# Mutating an antibody Fv against a Moraxella cuniculi DUF2218 protein

The target was the DUF2218 domain-containing protein from Moraxella cuniculi.

Target sequence: MSQAVITTTDGLRIAKRLTNHWQHKFQISSLGDTGFVVHFPSAEVVLLPSADALQVEIRPVEGGSEPMDLAKLQSVVASHIDRMAGEVFDYQWHDA

Starting Fv, numbered sequentially along each chain: VH: QVQLVQSGAEVKKPGSSVKVSCKASGGNFKNSVISWVRQAPGQGLEWMGWIRVYAGETNYAQKFQGRVIITADESSNTAYMELNSLKSEDTAVYYCAKPSKPRRDSSGRLHPYRQFIWGQGTMVTVSS VL: DIVLTQTPLSLPVSLGDQASISCRSSQSLVDSDGVTFLHWYLQKPGQSPKLLIYKASNRASGVPDRFSGSGSGTDFTLKISRVEAEDLGVYFCSQTLQPPDVTFGAGTKLELK

The predicted pose of the binder on its target:
Amino acid sequence: MSQAVITTTDGLRIAKRLTNHWQHKFQISSLGDTGFVVHFPSAEVVLLPSADALQVEIRPVEGGSEPMDLAKLQSVVASHIDRMAGEVFDYQWHDA
Amino acid sequence: QVQLVQSGAEVKKPGSSVKVSCKASGGNFKNSVISWVRQAPGQGLEWMGWIRVYAGETNYAQKFQGRVIITADESSNTAYMELNSLKSEDTAVYYCAKPSKPRRDSSGRLHPYRQFIWGQGTMVTVSS
Amino acid sequence: DIVLTQTPLSLPVSLGDQASISCRSSQSLVDSDGVTFLHWYLQKPGQSPKLLIYKASNRASGVPDRFSGSGSGTDFTLKISRVEAEDLGVYFCSQTLQPPDVTFGAGTKLELK
Repeated sequence: MSQAVITTTDGLRIAKRLTNHWQHKFQISSLGDTGFVVHFPSAEVVLLPSADALQVEIRPVEGGSEPMDLAKLQSVVASHIDRMAGEVFDYQWHDA
Repeated sequence: QVQLVQSGAEVKKPGSSVKVSCKASGGNFKNSVISWVRQAPGQGLEWMGWIRVYAGETNYAQKFQGRVIITADESSNTAYMELNSLKSEDTAVYYCAKPSKPRRDSSGRLHPYRQFIWGQGTMVTVSS
Repeated sequence: DIVLTQTPLSLPVSLGDQASISCRSSQSLVDSDGVTFLHWYLQKPGQSPKLLIYKASNRASGVPDRFSGSGSGTDFTLKISRVEAEDLGVYFCSQTLQPPDVTFGAGTKLELK
């Protein structure tokens, strides 16, 4: 599992834009009132917005259809968040 | 506070290469995107490319594709930009830059947009 | 690549004047949410660029009210209602429609007559 917390006032908007973008390709699950799970073939990407943050978790899927490439997934998630925000964030990934 | 300290000025001949270093201190280098931008004398800013350090992922502006190589060394917190086949029109100040840390005002409100932290610049002169 | 065209390239002013700088983009900088990814920077001599306006019209922290940004789509304007000596320098527009990719305008030098 890997996670990062992005400090932003725009977390909910970013999460909604990401899920709207990815819903055409992946299954999206709700998590509580404002959270989402994006189901990639090898991982679940969990989006947990709050007033001043967007928490992102990348969780491996046991028995997934493809091996997880964590560095690539981190890069894909980071680039899409940056695009939805129109700015570049530092992603301090903590790998468990 | 994060600082980006670049290598010193260089004078090069046409056809040679230059490699400019950018050392980060006081911050989290491996989780950063490091961008490279140049500015010819009296001219505007010109983006060259970036590296996402932890992934080793790079992207180069079309103008520099094939001549620029951007790398990073996590152990020394240093990014590098190498420009090959130098011409006189490559004479410029070369900057590295990265996103700033989030900041809050005195009331605890988060500043809503991040600025870049810039290196001091490295003058590269290409003379015949 | 997205091309940003600034006019004028040089803008001589007297202190206290109103100044207006234009930036035109080769393509729309508005995304599907209606958010505009056009920004303005000031570079003073010997300094790195500093953010003034982000997302077309929002002032960055510490930027005085005399600075305002407007426009949408492909045409954008930065206005300074009363130019002060600290405002002199080169103004750049910039776009981040596909970050971290970025492009810049050629700049507008705001200088004393």

Every structure here, and every gain, loss or tie, is a computational estimate rather than a measurement.

## Light D31->Q

Light D31, in CDR-L1, lay against target R17 and formed a salt bridge with it. Its mutation to glutamine outperformed the starting design in silico, and this design became the template. Q31 still rested on R17 and hydrogen-bonded to target R13, R17 and the backbone of R83. The longer amide, both donor and acceptor, probably linked the arginines to the neighboring helix in a way aspartate could not.

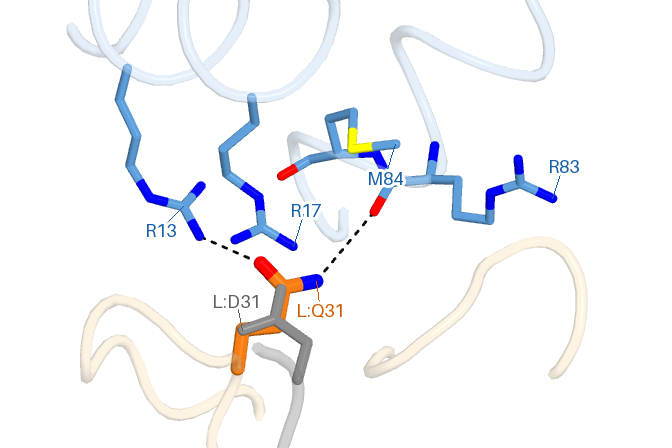
Light D31->Q beside target R13, R17, R83 and M84, with the old side chain gray, the new one orange and target residues blue. These views use one predicted model apiece and draw its polar contacts as dashes; the text counts only contacts that most of the models share.

## Heavy P112->N

In CDR-H3, heavy P112 rested against target T9. Asparagine here performed about as well as the template in silico and was not kept. N112 hydrogen-bonded to target T8 and the T9 backbone and touched D10, but heavy L110 lost contact with T8, so the changes may have cancelled.

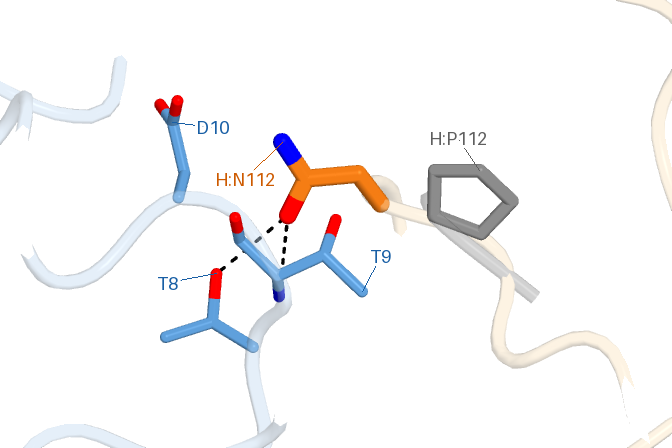
Heavy P112->N with target T8, T9 and D10.

## Light D33->G

Light D33, in CDR-L1, formed salt bridges with target R13 and R17. Replacing it with glycine was expected to hurt. G33 made no lasting target contact, and light P99 came away from target E87. The arginines had presumably lost a useful countercharge.

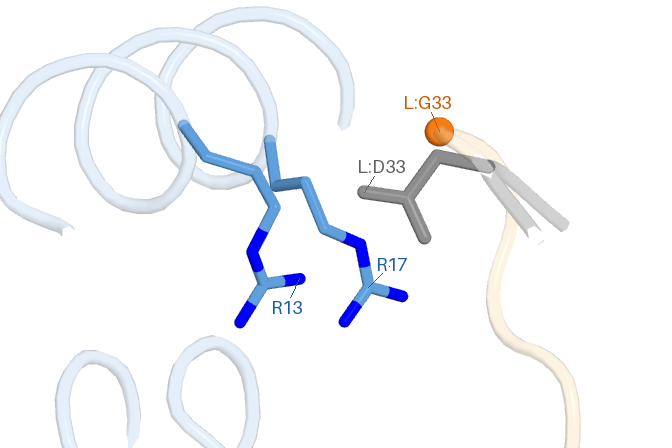
Light D33->G with target R13 and R17.

## Light P99->D

The ring of light P99, in CDR-L3, nestled against target D82, R83, G86 and E87. The aspartate design underperformed the template in silico by a wide margin. No reliable binding arrangement emerged, so its contacts could not be read. A carboxylate near D82 and E87 would plausibly be repelled, and the loop may also have needed proline's rigidity.

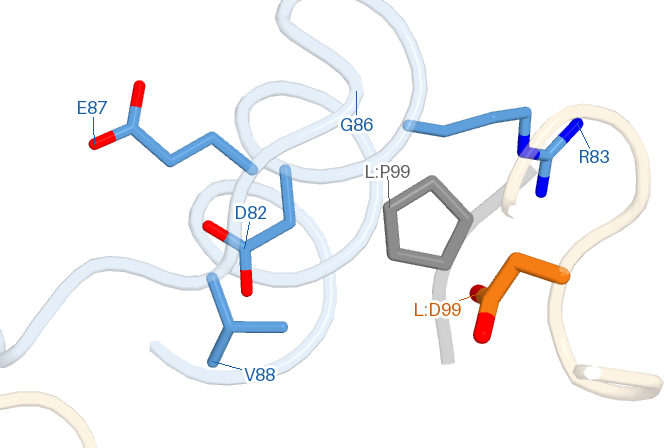
Light P99->D with target D82, R83, G86, E87 and V88.

## Light D33->Q

This design exchanged light D33, the charged partner of target R13 and R17, for glutamine. It underperformed in silico. Q33 only grazed target R13, K16 and R17, while light Q31 lost its hydrogen bond to R13. Together with the glycine result, this suggested that the position needed negative charge and that polarity alone was insufficient.

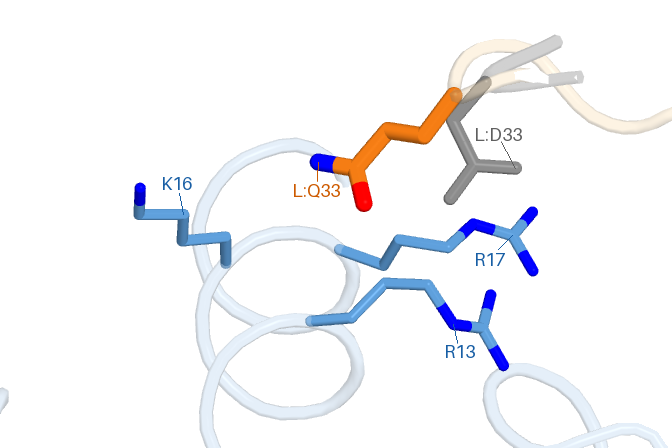
Light D33->Q with target R13, K16 and R17.

## Heavy S32->R

Heavy S32, in CDR-H1, made only glancing contact with target D90. Arginine was expected neither to help nor to hurt, and the template stayed. R32 did form a salt bridge with D90, but heavy K98 already paired with that carboxylate, which may have left little to gain.

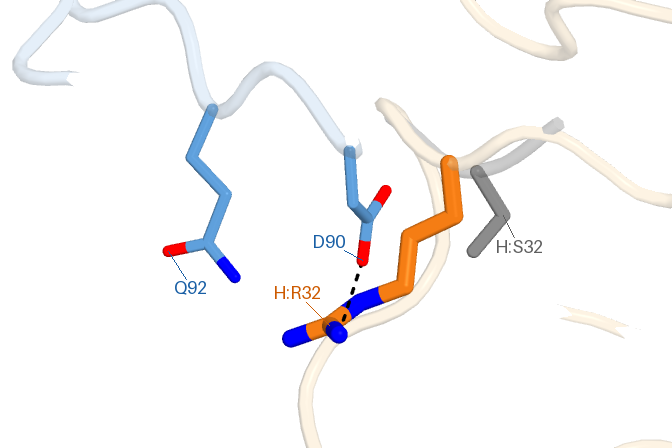
Heavy S32->R with target D90 and Q92.

## Heavy Y113->M

Heavy Y113, in CDR-H3, leaned on target E87. A methionine in its place tied with the template in silico and was set aside. M113 covered the same residue, suggesting that this contact did not require an aromatic ring.

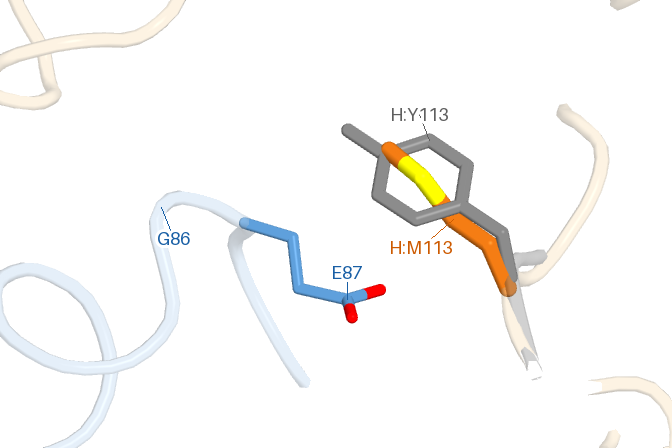
Heavy Y113->M with target G86 and E87.

## Light F37->L

Light F37, in CDR-L1, pressed against target A85 and G86, where a helix gives way to a loop. Mutation to leucine was expected to help, and it joined Q31 in the template. L37 touched only G86, while light Q31 gained a hydrogen bond to the backbone of target M84. The smaller hydrophobic side chain may have let CDR-L1 settle more closely against the helix end.

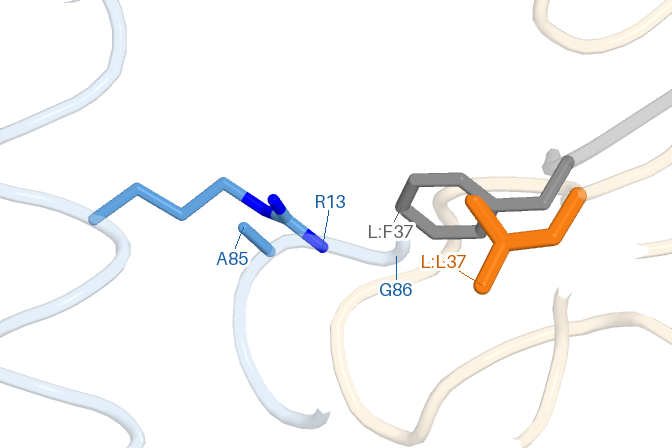
Light F37->L with target R13, A85 and G86.

## Light L37->S

Light L37, resting on target G86, was next shortened to serine. This design heavily underperformed in silico. S37 scarcely reached G86, and the bond from light Q31 to the M84 backbone disappeared. Glycine has no side chain to fill a gap, so the antibody probably had to supply the nonpolar bulk, with leucine fitting better than the larger phenylalanine or the small, polar serine.

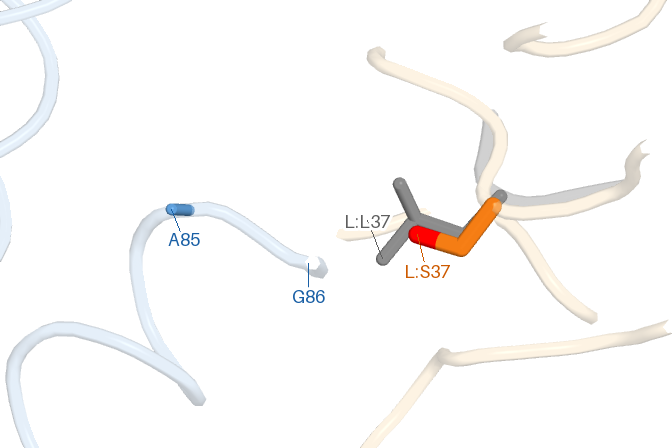
Light L37->S with target A85 and G86.

## Light Q31->D

In the L37 template, light Q31 lay on target R17 and hydrogen-bonded to R13 and the backbones of R83 and M84. Restoring aspartate was expected to hurt severely. D31 formed salt bridges with both R13 and R17, and heavy R52 gained a hydrogen bond to target S79, but the backbone bonds at position 31 were gone. A carboxylate cannot donate to backbone carbonyls, and charge pairing apparently did not compensate.

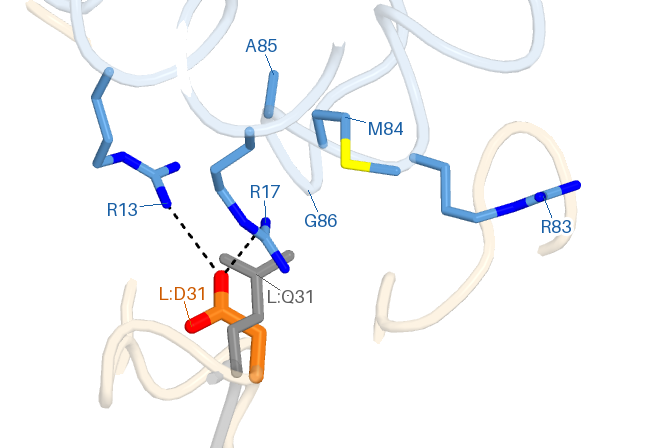
Light Q31->D with target R13, R17 and R83 through G86.

## Light P100->K

Light P100, in CDR-L3, just brushed target V88. With lysine there, the design was level with the template in silico and was not adopted. K100 only skimmed target S79. Some contacts shifted elsewhere, including loss of the salt bridge between light D33 and target R17, but position 100 itself seemed peripheral.

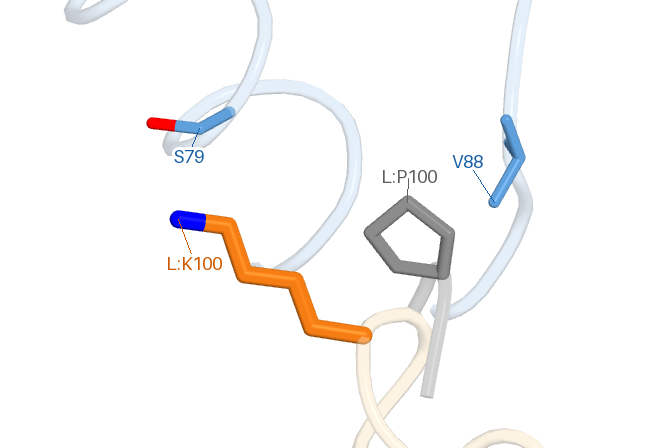
Light P100->K with target S79 and V88.

## Heavy P102->I

Heavy P102, in CDR-H3, sat against T7 on a target strand. Isoleucine underperformed proline in silico. Although larger, I102 made only faint contact with T7, perhaps because the proline ring had held the loop in a shape that met the strand.

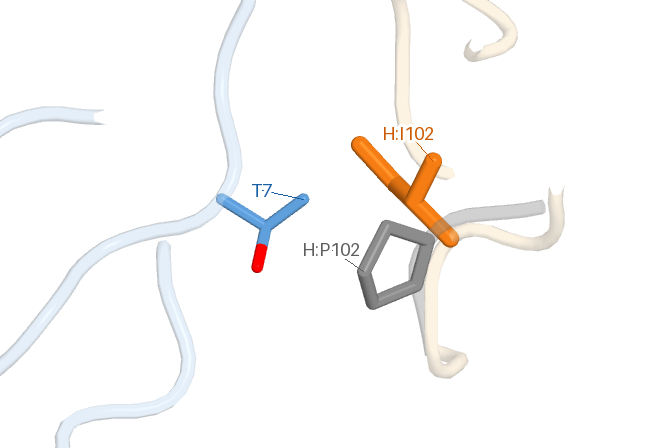
Heavy P102->I with target T7.

## Heavy Y113->W

Heavy Y113, lying on target E87, was enlarged to tryptophan. The expected effect was neutral, so tyrosine remained. W113 rested on E87 too, and its broader ring found no additional partner.

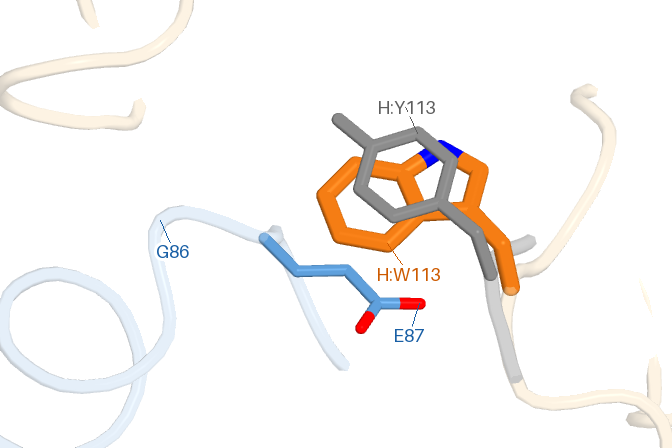
Heavy Y113->W with target G86 and E87.

## Heavy Y113->H

Histidine was then placed at heavy Y113, again opposite target E87. It matched the template in silico and was not retained. H113 preserved the contact, as methionine and tryptophan had, implying that various fairly large side chains could serve.

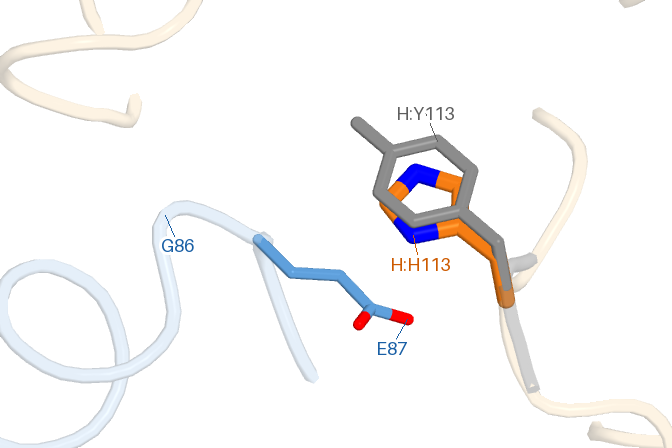
Heavy Y113->H with target G86 and E87.

## Heavy N31->M

Heavy N31, in CDR-H1, lay along target Y91 and Q92. Methionine made no appreciable difference in silico, leaving the template unchanged. M31 touched Q92 and W93 instead, and heavy N28 gained a hydrogen bond to Q92. This looked like an exchange of comparable contacts.

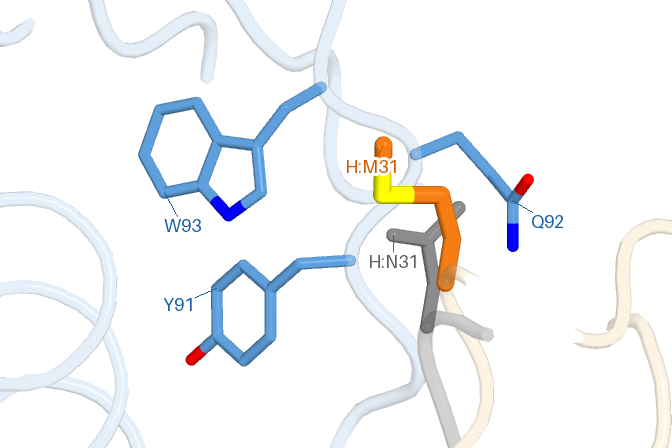
Heavy N31->M with target Y91, Q92 and W93.

## Heavy P112->N with light L37 present

The proline-to-asparagine mutation was repeated in the L37 template, where heavy P112 only grazed target T9 and E87. Here it outperformed the template in silico and was carried forward. N112 lightly touched target T8, T9, D10 and E87, while some contacts elsewhere were lost, including the hydrogen bond from heavy Y54 to target W93. The contacts did not explain the gain, and the earlier tie suggested that it depended on the background.

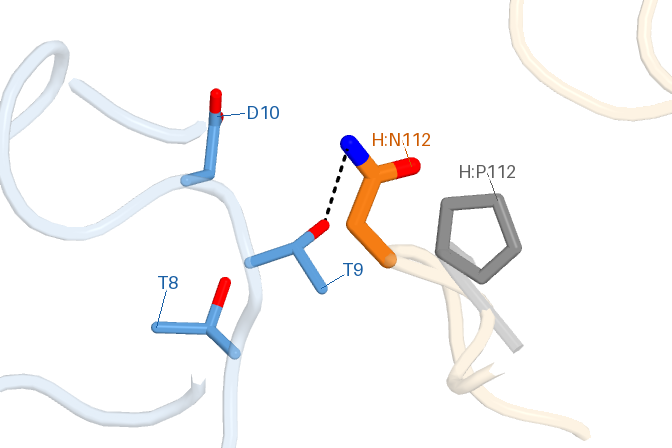
Heavy P112->N in the L37 template, with target T8, T9 and D10.

## Light Q31->D with heavy N112 present

In the updated template, light Q31 hydrogen-bonded to target R13 and R17 and to the R83 and M84 backbones. Returning it to aspartate was expected to hurt, though less sharply than before. D31 paired with both arginines and light S32 gained a hydrogen bond to R17, yet the links from position 31 to the backbone vanished again. They remained the likeliest source of glutamine's advantage.

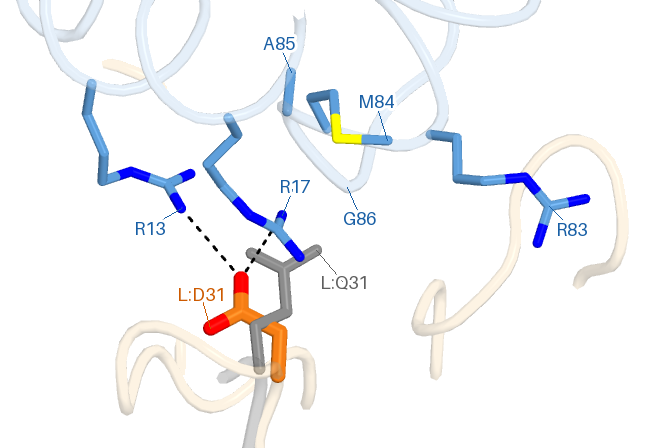
Light Q31->D in the N112 template, with target R13, R17 and R83 through G86.

## The best design and what the target wants

The best design combined light D31->Q + light F37->L + heavy P112->N. It far outperformed the starting Fv in silico, and its interface was predicted with confidence.

Final sequence: VH: QVQLVQSGAEVKKPGSSVKVSCKASGGNFKNSVISWVRQAPGQGLEWMGWIRVYAGETNYAQKFQGRVIITADESSNTAYMELNSLKSEDTAVYYCAKPSKPRRDSSGRLHNYRQFIWGQGTMVTVSS VL: DIVLTQTPLSLPVSLGDQASISCRSSQSLVQSDGVTLLHWYLQKPGQSPKLLIYKASNRASGVPDRFSGSGSGTDFTLKISRVEAEDLGVYFCSQTLQPPDVTFGAGTKLELK

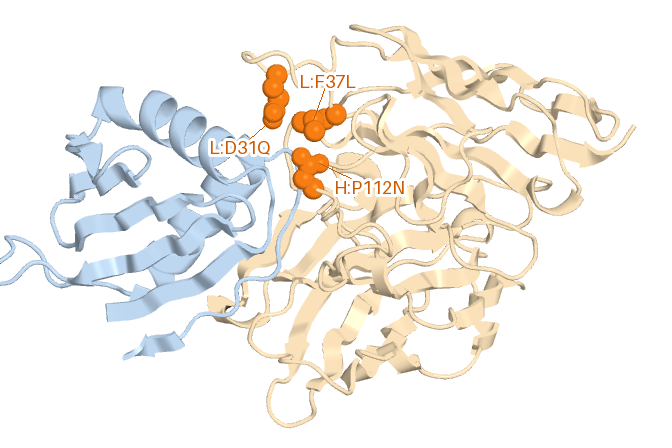
The whole final complex, with the target pale blue, the Fv pale orange and side chains that differ from the start as orange spheres.

The predictions favored a light chain closely fitted to target R13, R17 and the stretch from D82 to E87. Light 33 needed an acidic side chain facing the arginines, whereas light 31 did better with glutamine, which also bonded to the R83 and M84 backbones. Light 37 called for a medium-sized hydrophobic residue over G86, and light 99 favored proline.

In the heavy chain, the predictions favored P102 against target T7 and, once light L37 was present, N112. Heavy R52, K98 and R104 paired with target D82, D90 and D52, respectively, and heavy R114 engaged T7, E87 and F89, although these heavy residues were never varied. Heavy 31, 32 and 113 and light 100 tolerated the substitutions tried without benefiting.

The changes to avoid, by these predictions, were removing the charge at light 33, placing aspartate at light 31 or 99, shrinking light 37 to serine and putting isoleucine at heavy 102. Extra salt bridges alone did not improve these designs, and the predictions preferred a close fit with hydrogen bonds to the target's backbone.